A binder for this site on the cyclophilin-type domain of Caenorhabditis elegans peptidyl-prolyl cis-trans isomerase 9 has to deal with mixed chemistry. Nonpolar side chains lie among histidines, exposed backbone groups and charged residues, and covering a polar group costs energy unless something replaces its bonds to water.

Target sequence: FLDISVDENLIGRIEIRLFVEDAPKTCENFRALCTGEVGMTPNNKARLHYKQNEFHRIVKKFMIQGGDITEGDGRGGFSIYGRYFDDEKFKLKHSRPYLLSMANKGPNSNSSQFFITTAAAPHCNGKHVVFGEVVKGQNVVDYIDNLAVDDKSKPLAKVLISNCGE

Starting minibinder, 72 residues: NPAVEELRALLEEMEEIEDFAEFQRAFKEARSIARKIEKQGETNQEIQLAYQELMMQLLNLLDEKEAAPAAQ

A model of the two together, with the target as the first chain:
């Protein structure tokens, strides 16, 4: 789960089902980053934990993106396996809102950044690994999707994962 | 759609821009065109899908230009 605060006001909880049979390695990374159980990055500069991380990019009627645990702004990220891990499987499609998929910088560059769709996004098929879905709290996702953003699609309000876990 | 084609062409040009100040000016123009496409997409799903794809490309390109090692 992800508990969402906007400018320090608790908005609600996003509850997520992970498609473990389809993308077990990708799901395990996300699960462990929700619990924080692995601890720190190898250089001890960042926590392998989504807690206090931001949704830093919102594109209305497309997706909301977050999970940059090292930089907080889209430049970074780190996985429980190392800086990057390979694209596990592209079988699942970005066919509807409320799917979880990995953000990346091209082939085989998954780290910690992820996005939640707010509409079908078929142009992501074959490029981003779908690994989960929102099962409760779709209204929280929609609230975030409708927040005001700047020219770089960064929300004007601070959208924080104030707590998370399994 | 003319706005979609205009933004596609601009994005191709922007890939080749090495000067960050010139890139930022082109980014502002691209964002203006993208707002037109977004508004047209409110009533046309095909245009909305094009908007998603082009915005993803634009923002990814911005990320690449901001992450360049020359920013020291």
């Amino acid at each position: 789960f992800l508990d969402i605060s906007v400018d320090e006001n608790l908005i609600g909880r996003i509850e997520i089902r992970l498609f473990v049979e389809d993308a077990p390695k990708t799901c395990e990374n996300f699960r462990a980053l929700c619990t924080g159980e692995v601890g720190m990055t190898p250089n001890n500069k960042a926590r392998l934990h989504y807690k206090q991380n931001e949704f830093h990019r919102i594109v209305k009627k497309f997706m909301i993106q977050g999970g940059d645990i090292t930089e907080g702004d889209g430049r970074g990220g780190f996985s429980i396996y190392g800086r990057y891990f390979d694209d596990e499987k592209f079988k699942l499609k970005h066919s509807r809102p409320y799917l979880l998929s990995m953000a990346n910088k091209g082939p085989n560059s998954n780290s910690s950044q992820f996005f939640i769709t707010t509409a079908a996004a078929p142009h992501c098929n074959g490029k981003h690994v779908v690994f989960g879905e929102v099962v409760k709290g779709q209204n929280v996702v929609d609230y975030i999707d409708n927040l005001a953003v700047d020219d770089k699609s960064k929300p004007l309000a601070k959208v924080l994962i104030s707590n998370c876990g399994e | 759609n003319p706005a979609v084609e205009e933004l596609r062409a601009l994005l191709e040009e922007m890939e080749e821009i090495e000067d960050f100040a010139e890139f930022q000016r082109a980014f502002k123009e691209a964002r203006s065109i993208a707002r037109k496409i977004e508004k047209q997409g409110e009533t046309n799903q095909e245009i909305q899908l094009a908007y998603q794809e082009l915005m993803m490309q634009l923002l990814n390109l911005l990320d690449e230009k901001e992450a360049a090692p020359a920013a020291q």

The structures and binding outcomes here are computational estimates, and none has been measured. The binder lays helix 3 across the site, while helix 2 reaches target Asp151 and Lys152. Each mutant is built on and compared with the reference, meaning the best design so far.

The first mutant has threonine in place of Met56 and aspartate in place of Leu59, both on helix 3. Met56 rests against target Phe62, His123, Cys124 and His128, and Leu59 against target Arg57, Lys152 and Ser153. The pair is predicted to impair binding severely. No reliable bound arrangement emerges, plausibly because short polar side chains cannot replace the lost nonpolar packing.

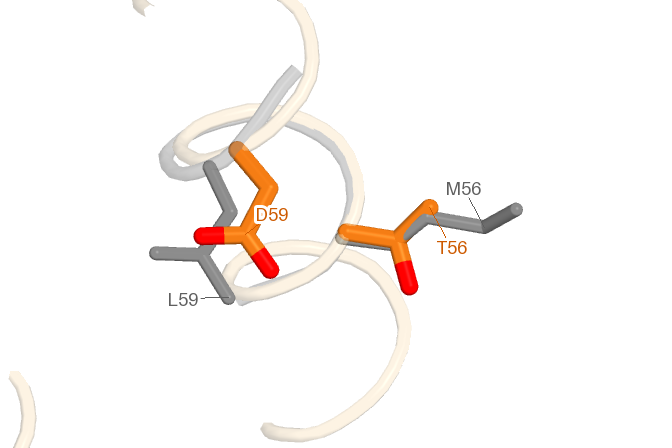
Threonine in place of Met56 and aspartate in place of Leu59, with the old binder overlaid on the new pose: old side chains are gray, new ones orange, and target residues, blue in other close-ups, too distant to draw. Here and below, any dashes link polar atoms that lie close in one sampled model; the text counts only contacts that most of the models share.

Next come histidine in place of Gln48 and glutamate in place of Gln52, on helix 3. Both glutamines hydrogen-bond to the target's Lys61 backbone, and Gln52 also bonds to its Ala120 backbone and His123. Affinity is expected to stay about level, so the reference stands. His48 keeps its bond, whereas Glu52 loses both backbone bonds, probably because a carboxylate cannot donate hydrogens. One mutation could be masking the other.

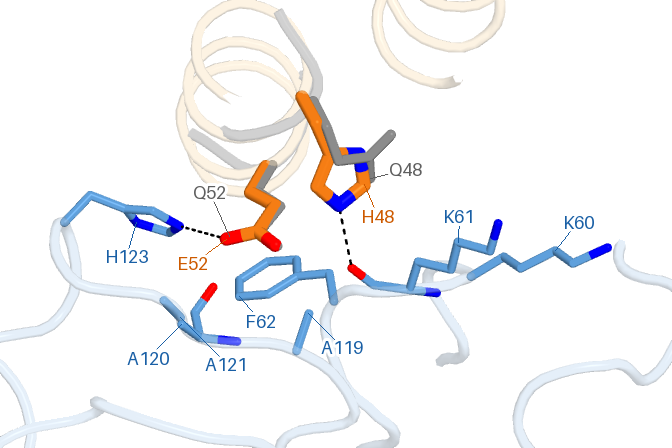
Histidine in place of Gln48 and glutamate in place of Gln52, near target Lys61, Ala120 and His123.

Isoleucine in place of Leu49 and leucine in place of Tyr51 alter helix 3 contacts with target Pro122 and Val59, respectively. This mutant is less likely to bind, by the model. Ile49 still meets Pro122, but binder Leu51 and Met55 both fail to hold Val59, which suggests that the tyrosine ring supports this patch.

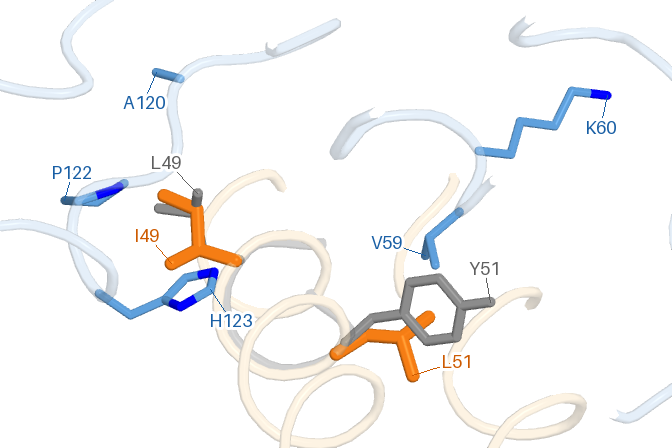
Isoleucine in place of Leu49 and leucine in place of Tyr51, near target Val59 and Pro122.

Another mutant puts tyrosine in place of both Gln52 and Met56, which share target Phe62 and His123, and glutamate in place of Asp63, which pairs with target Arg57. The combination is computed to be unfavorable. The binder shifts and finds new polar partners in target Asn104, Lys105 and Lys127, but loses Gln52's hydrogen bonds and the salt bridge to target Asp151. The rings may be too bulky for the original fit.

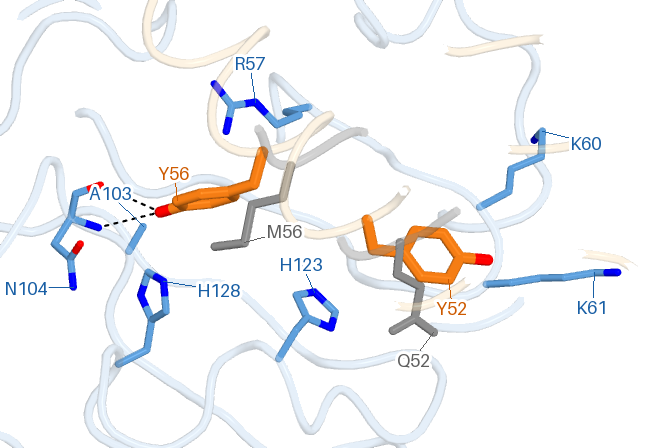
Tyrosine in place of Gln52 and Met56, near target Lys61, Asn104, His123 and His128.

Now consider glutamate in place of Gln40 on helix 2 and histidine in place of Pro69 on helix 3. Neither original residue has a lasting target contact. These mutations are expected to enhance affinity greatly, and both enter the reference. The new residues make no lasting contact either, so contacts do not explain the gain. Removing proline may steady the helix, though that effect is not isolated.

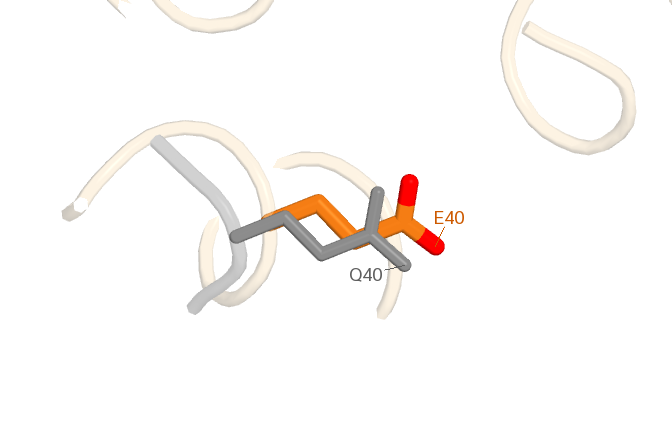
Glutamate in place of Gln40, with no target residue near enough to draw.

Glutamate in place of Lys36 on helix 2 and methionine in place of Gln57 on helix 3 also change residues outside the interface. Predicted binding hardly moves, and neither is kept. Both stay clear of the target, and the loss of binder Phe27's contact with target Asp151 apparently costs little.

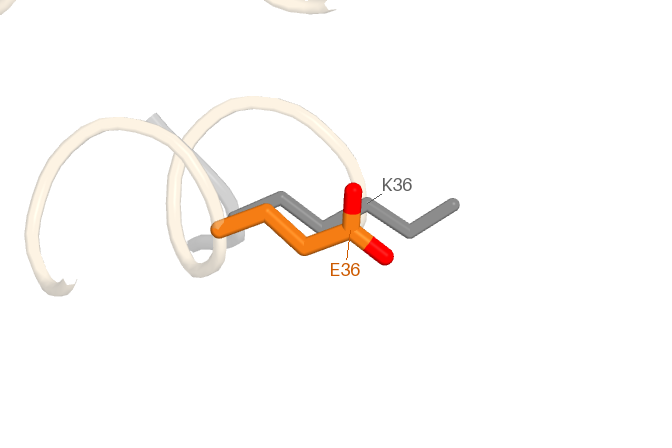
Glutamate in place of Lys36, with no target residue within drawing range.

The next mutant has histidine in place of Gln48, isoleucine in place of Leu49 and serine in place of Ala67. Gln48 and Leu49 meet target Lys61 and Pro122, while Ala67, late in helix 3, has no regular partner. The set is expected to help slightly and becomes the reference. His48 adds packing to its Lys61 backbone bond, Ser67 grazes target Arg75, and binder Asn60 gains a hydrogen bond to target Arg57. Any of these could contribute.

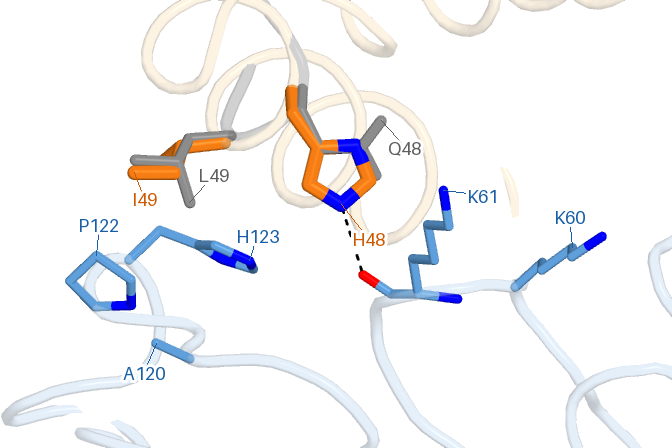
Histidine in place of Gln48 and isoleucine in place of Leu49, near target Lys61 and Pro122.

Glycine in place of Asn1, at the binder's amino terminus, comes with isoleucine in place of Gln57. Neither old residue engages the target. Together they are predicted to improve binding, and both are carried forward. The new residues also stay out of contact, but binder Met56 regains packing against target His128, so the benefit may be indirect.

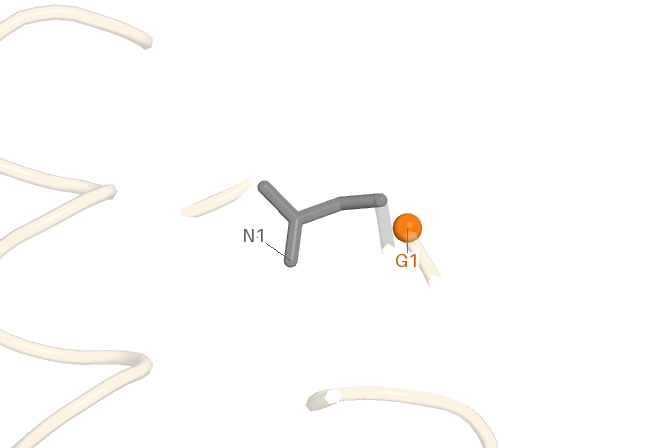
Glycine in place of Asn1, with no target residue close enough to show.

With glutamate in place of Gln24 and tyrosine in place of Ile49, the mutations fall on a noncontacting helix 2 position and the partner of target Pro122. The computed effect is neutral, leaving the reference unchanged. Tyr49 lies against the same proline, suggesting room for a ring but no reward for it.

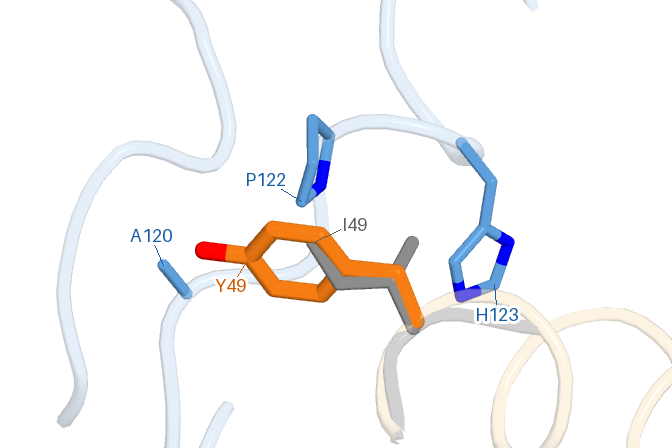
Tyrosine in place of Ile49, near target Ala120, Pro122 and His123.

Leucine in place of Ile49, glutamine in place of Ile57 and alanine in place of Ser67 restore starting residues. Ile49 touches target Pro122, Ser67 target Arg75, and Ile57 nothing consistently. This mutant is about as likely to bind, by the model, and is not adopted. Leu49 keeps Pro122, while contacts with target Arg75 and His128 and hydrogen bonds to target Arg57 disappear. That argues against crediting the earlier gains to those contacts or to Ile57 alone.

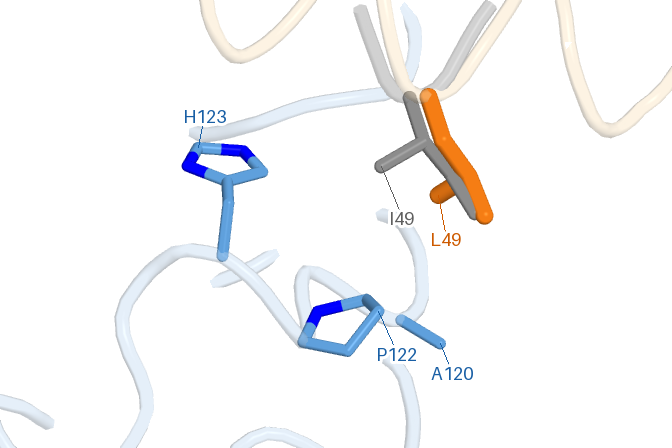
Leucine in place of Ile49, near target Ala120, Pro122 and His123.

Glutamate in place of Gln24 and tyrosine in place of Ile49 return, now with phenylalanine in place of His48, which packs against target Lys61 and bonds to its backbone. This is expected to reduce affinity. Phe48 keeps the packing but loses the bond. Since the other two mutations are neutral together, phenylalanine is the likely cause, presumably because its ring has no polar atom.

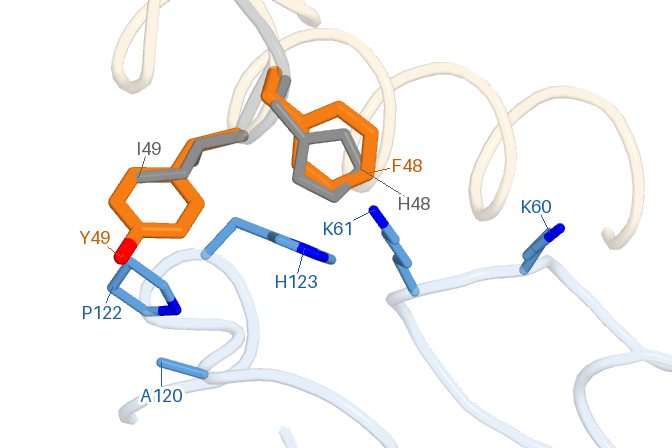
Phenylalanine in place of His48 and tyrosine in place of Ile49, near target Lys61 and Pro122.

Glutamate in place of Gln45, a noncontacting helix 3 residue, is combined with glutamine in place of His48 and phenylalanine in place of Ile49, the partners of target Lys61 and Pro122. Little change in affinity is predicted, so the reference stays. Gln48 preserves the backbone bond, which seems to matter more than having a ring there. Phe49 reaches target Ala120 as well as Pro122, without evident benefit.

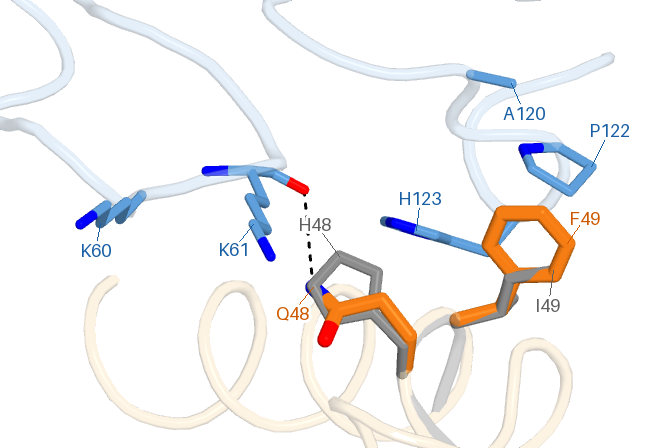
Glutamine in place of His48 and phenylalanine in place of Ile49, near target Lys61, Ala120 and Pro122.

Methionine in place of Gln52 changes the residue bonded to target Lys61, Ala120 and His123. Alongside it are leucine in place of Ile49 and glycine in place of Ser67, by target Pro122 and Arg75. The mutations are expected to hurt. Met52 still fits against target Phe62 and His123 but makes none of the hydrogen bonds. Losing the amide is a likely cause, although glycine may also loosen the helix.

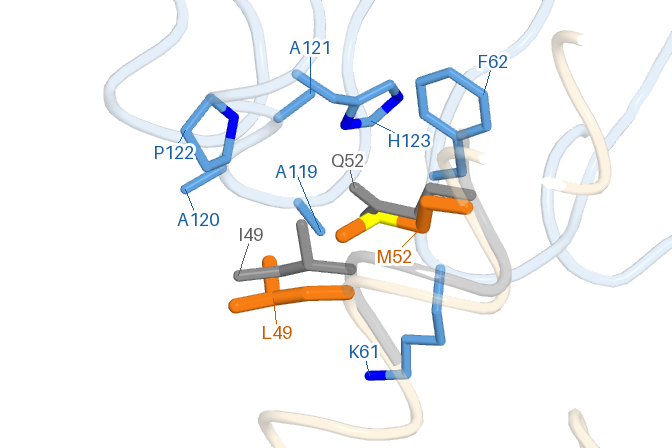
Methionine in place of Gln52 and leucine in place of Ile49, near target Phe62, Pro122 and His123.

Tryptophan in place of His48, leucine in place of Met55 and aspartate in place of Asn60 change helix 3 residues that meet target Lys61, Val59 and Arg57, respectively. The result is computed to be slightly unfavorable. All keep their partners, with Trp48 retaining the backbone bond and Asp60 forming a salt bridge. However, binder Tyr51 leaves Val59 and binder Gln52 leaves target Ala121, so the new shapes may disturb neighboring packing.

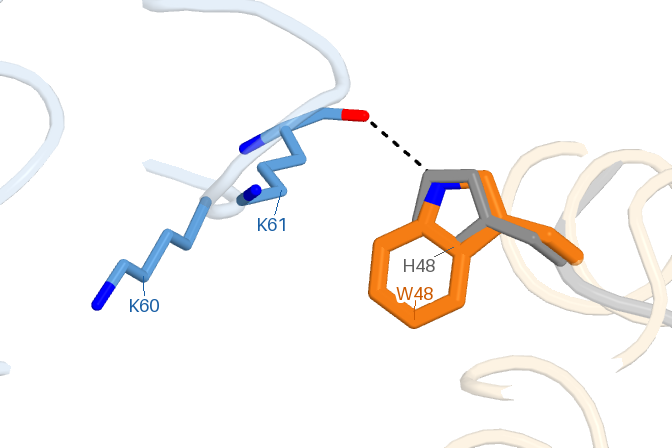
Tryptophan in place of His48, near target Lys60 and Lys61.

Arginine in place of His48 and phenylalanine in place of Gln52 replace both residues bonded to the target's Lys61 backbone. By the model, this mutant is far less likely to bind. Arg48 finds no stable partner, Phe52 packs without hydrogen bonds, and binder Tyr51 and Met55 lose target Val59. Aromatic packing apparently cannot make up for these losses.

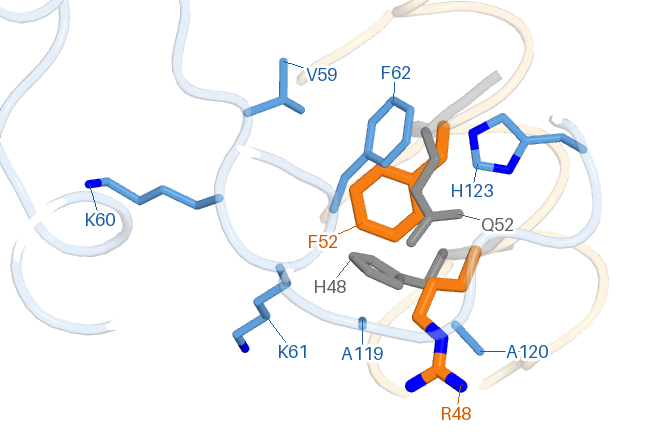
Arginine in place of His48 and phenylalanine in place of Gln52, near target Val59, Lys61, Phe62 and His123.

The best design overall carries Gly1, Glu40, His48, Ile49, Ile57, Ser67 and His69, and is predicted to bind far better than the start, with a confidently modelled interface.

Final sequence: GPAVEELRALLEEMEEIEDFAEFQRAFKEARSIARKIEKEGETNQEIHIAYQELMMILLNLLDEKESAHAAQ

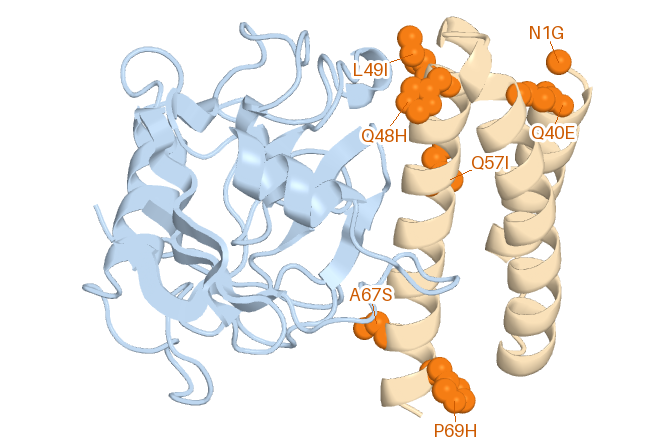
The final complex, with the target pale blue, the binder pale orange and side chains that differ from the start as orange spheres.

The predictions favor a binder whose helix 3 hydrogen-bonds to the target backbone, through glutamine at position 52 and histidine or glutamine at 48. Around these, they favor binder Tyr51 and Met55 against target Val59, methionine at 56 against target Phe62, and leucine at 59, while position 49 accepts aliphatic or aromatic side chains. Binder Arg35, Asp63 and Glu66 complement target Asp151, Arg57 and Lys152, though their individual worth is untested.

The changes to avoid, mostly judged from combined mutations, are phenylalanine or arginine at 48, hydrophobic or aromatic residues at 52, leucine at 51, and short polar residues at 56 and 59. Positions outside the interface deserve attention too, since the largest predicted gain comes from Glu40 and His69 together, neither of which steadily touches the target.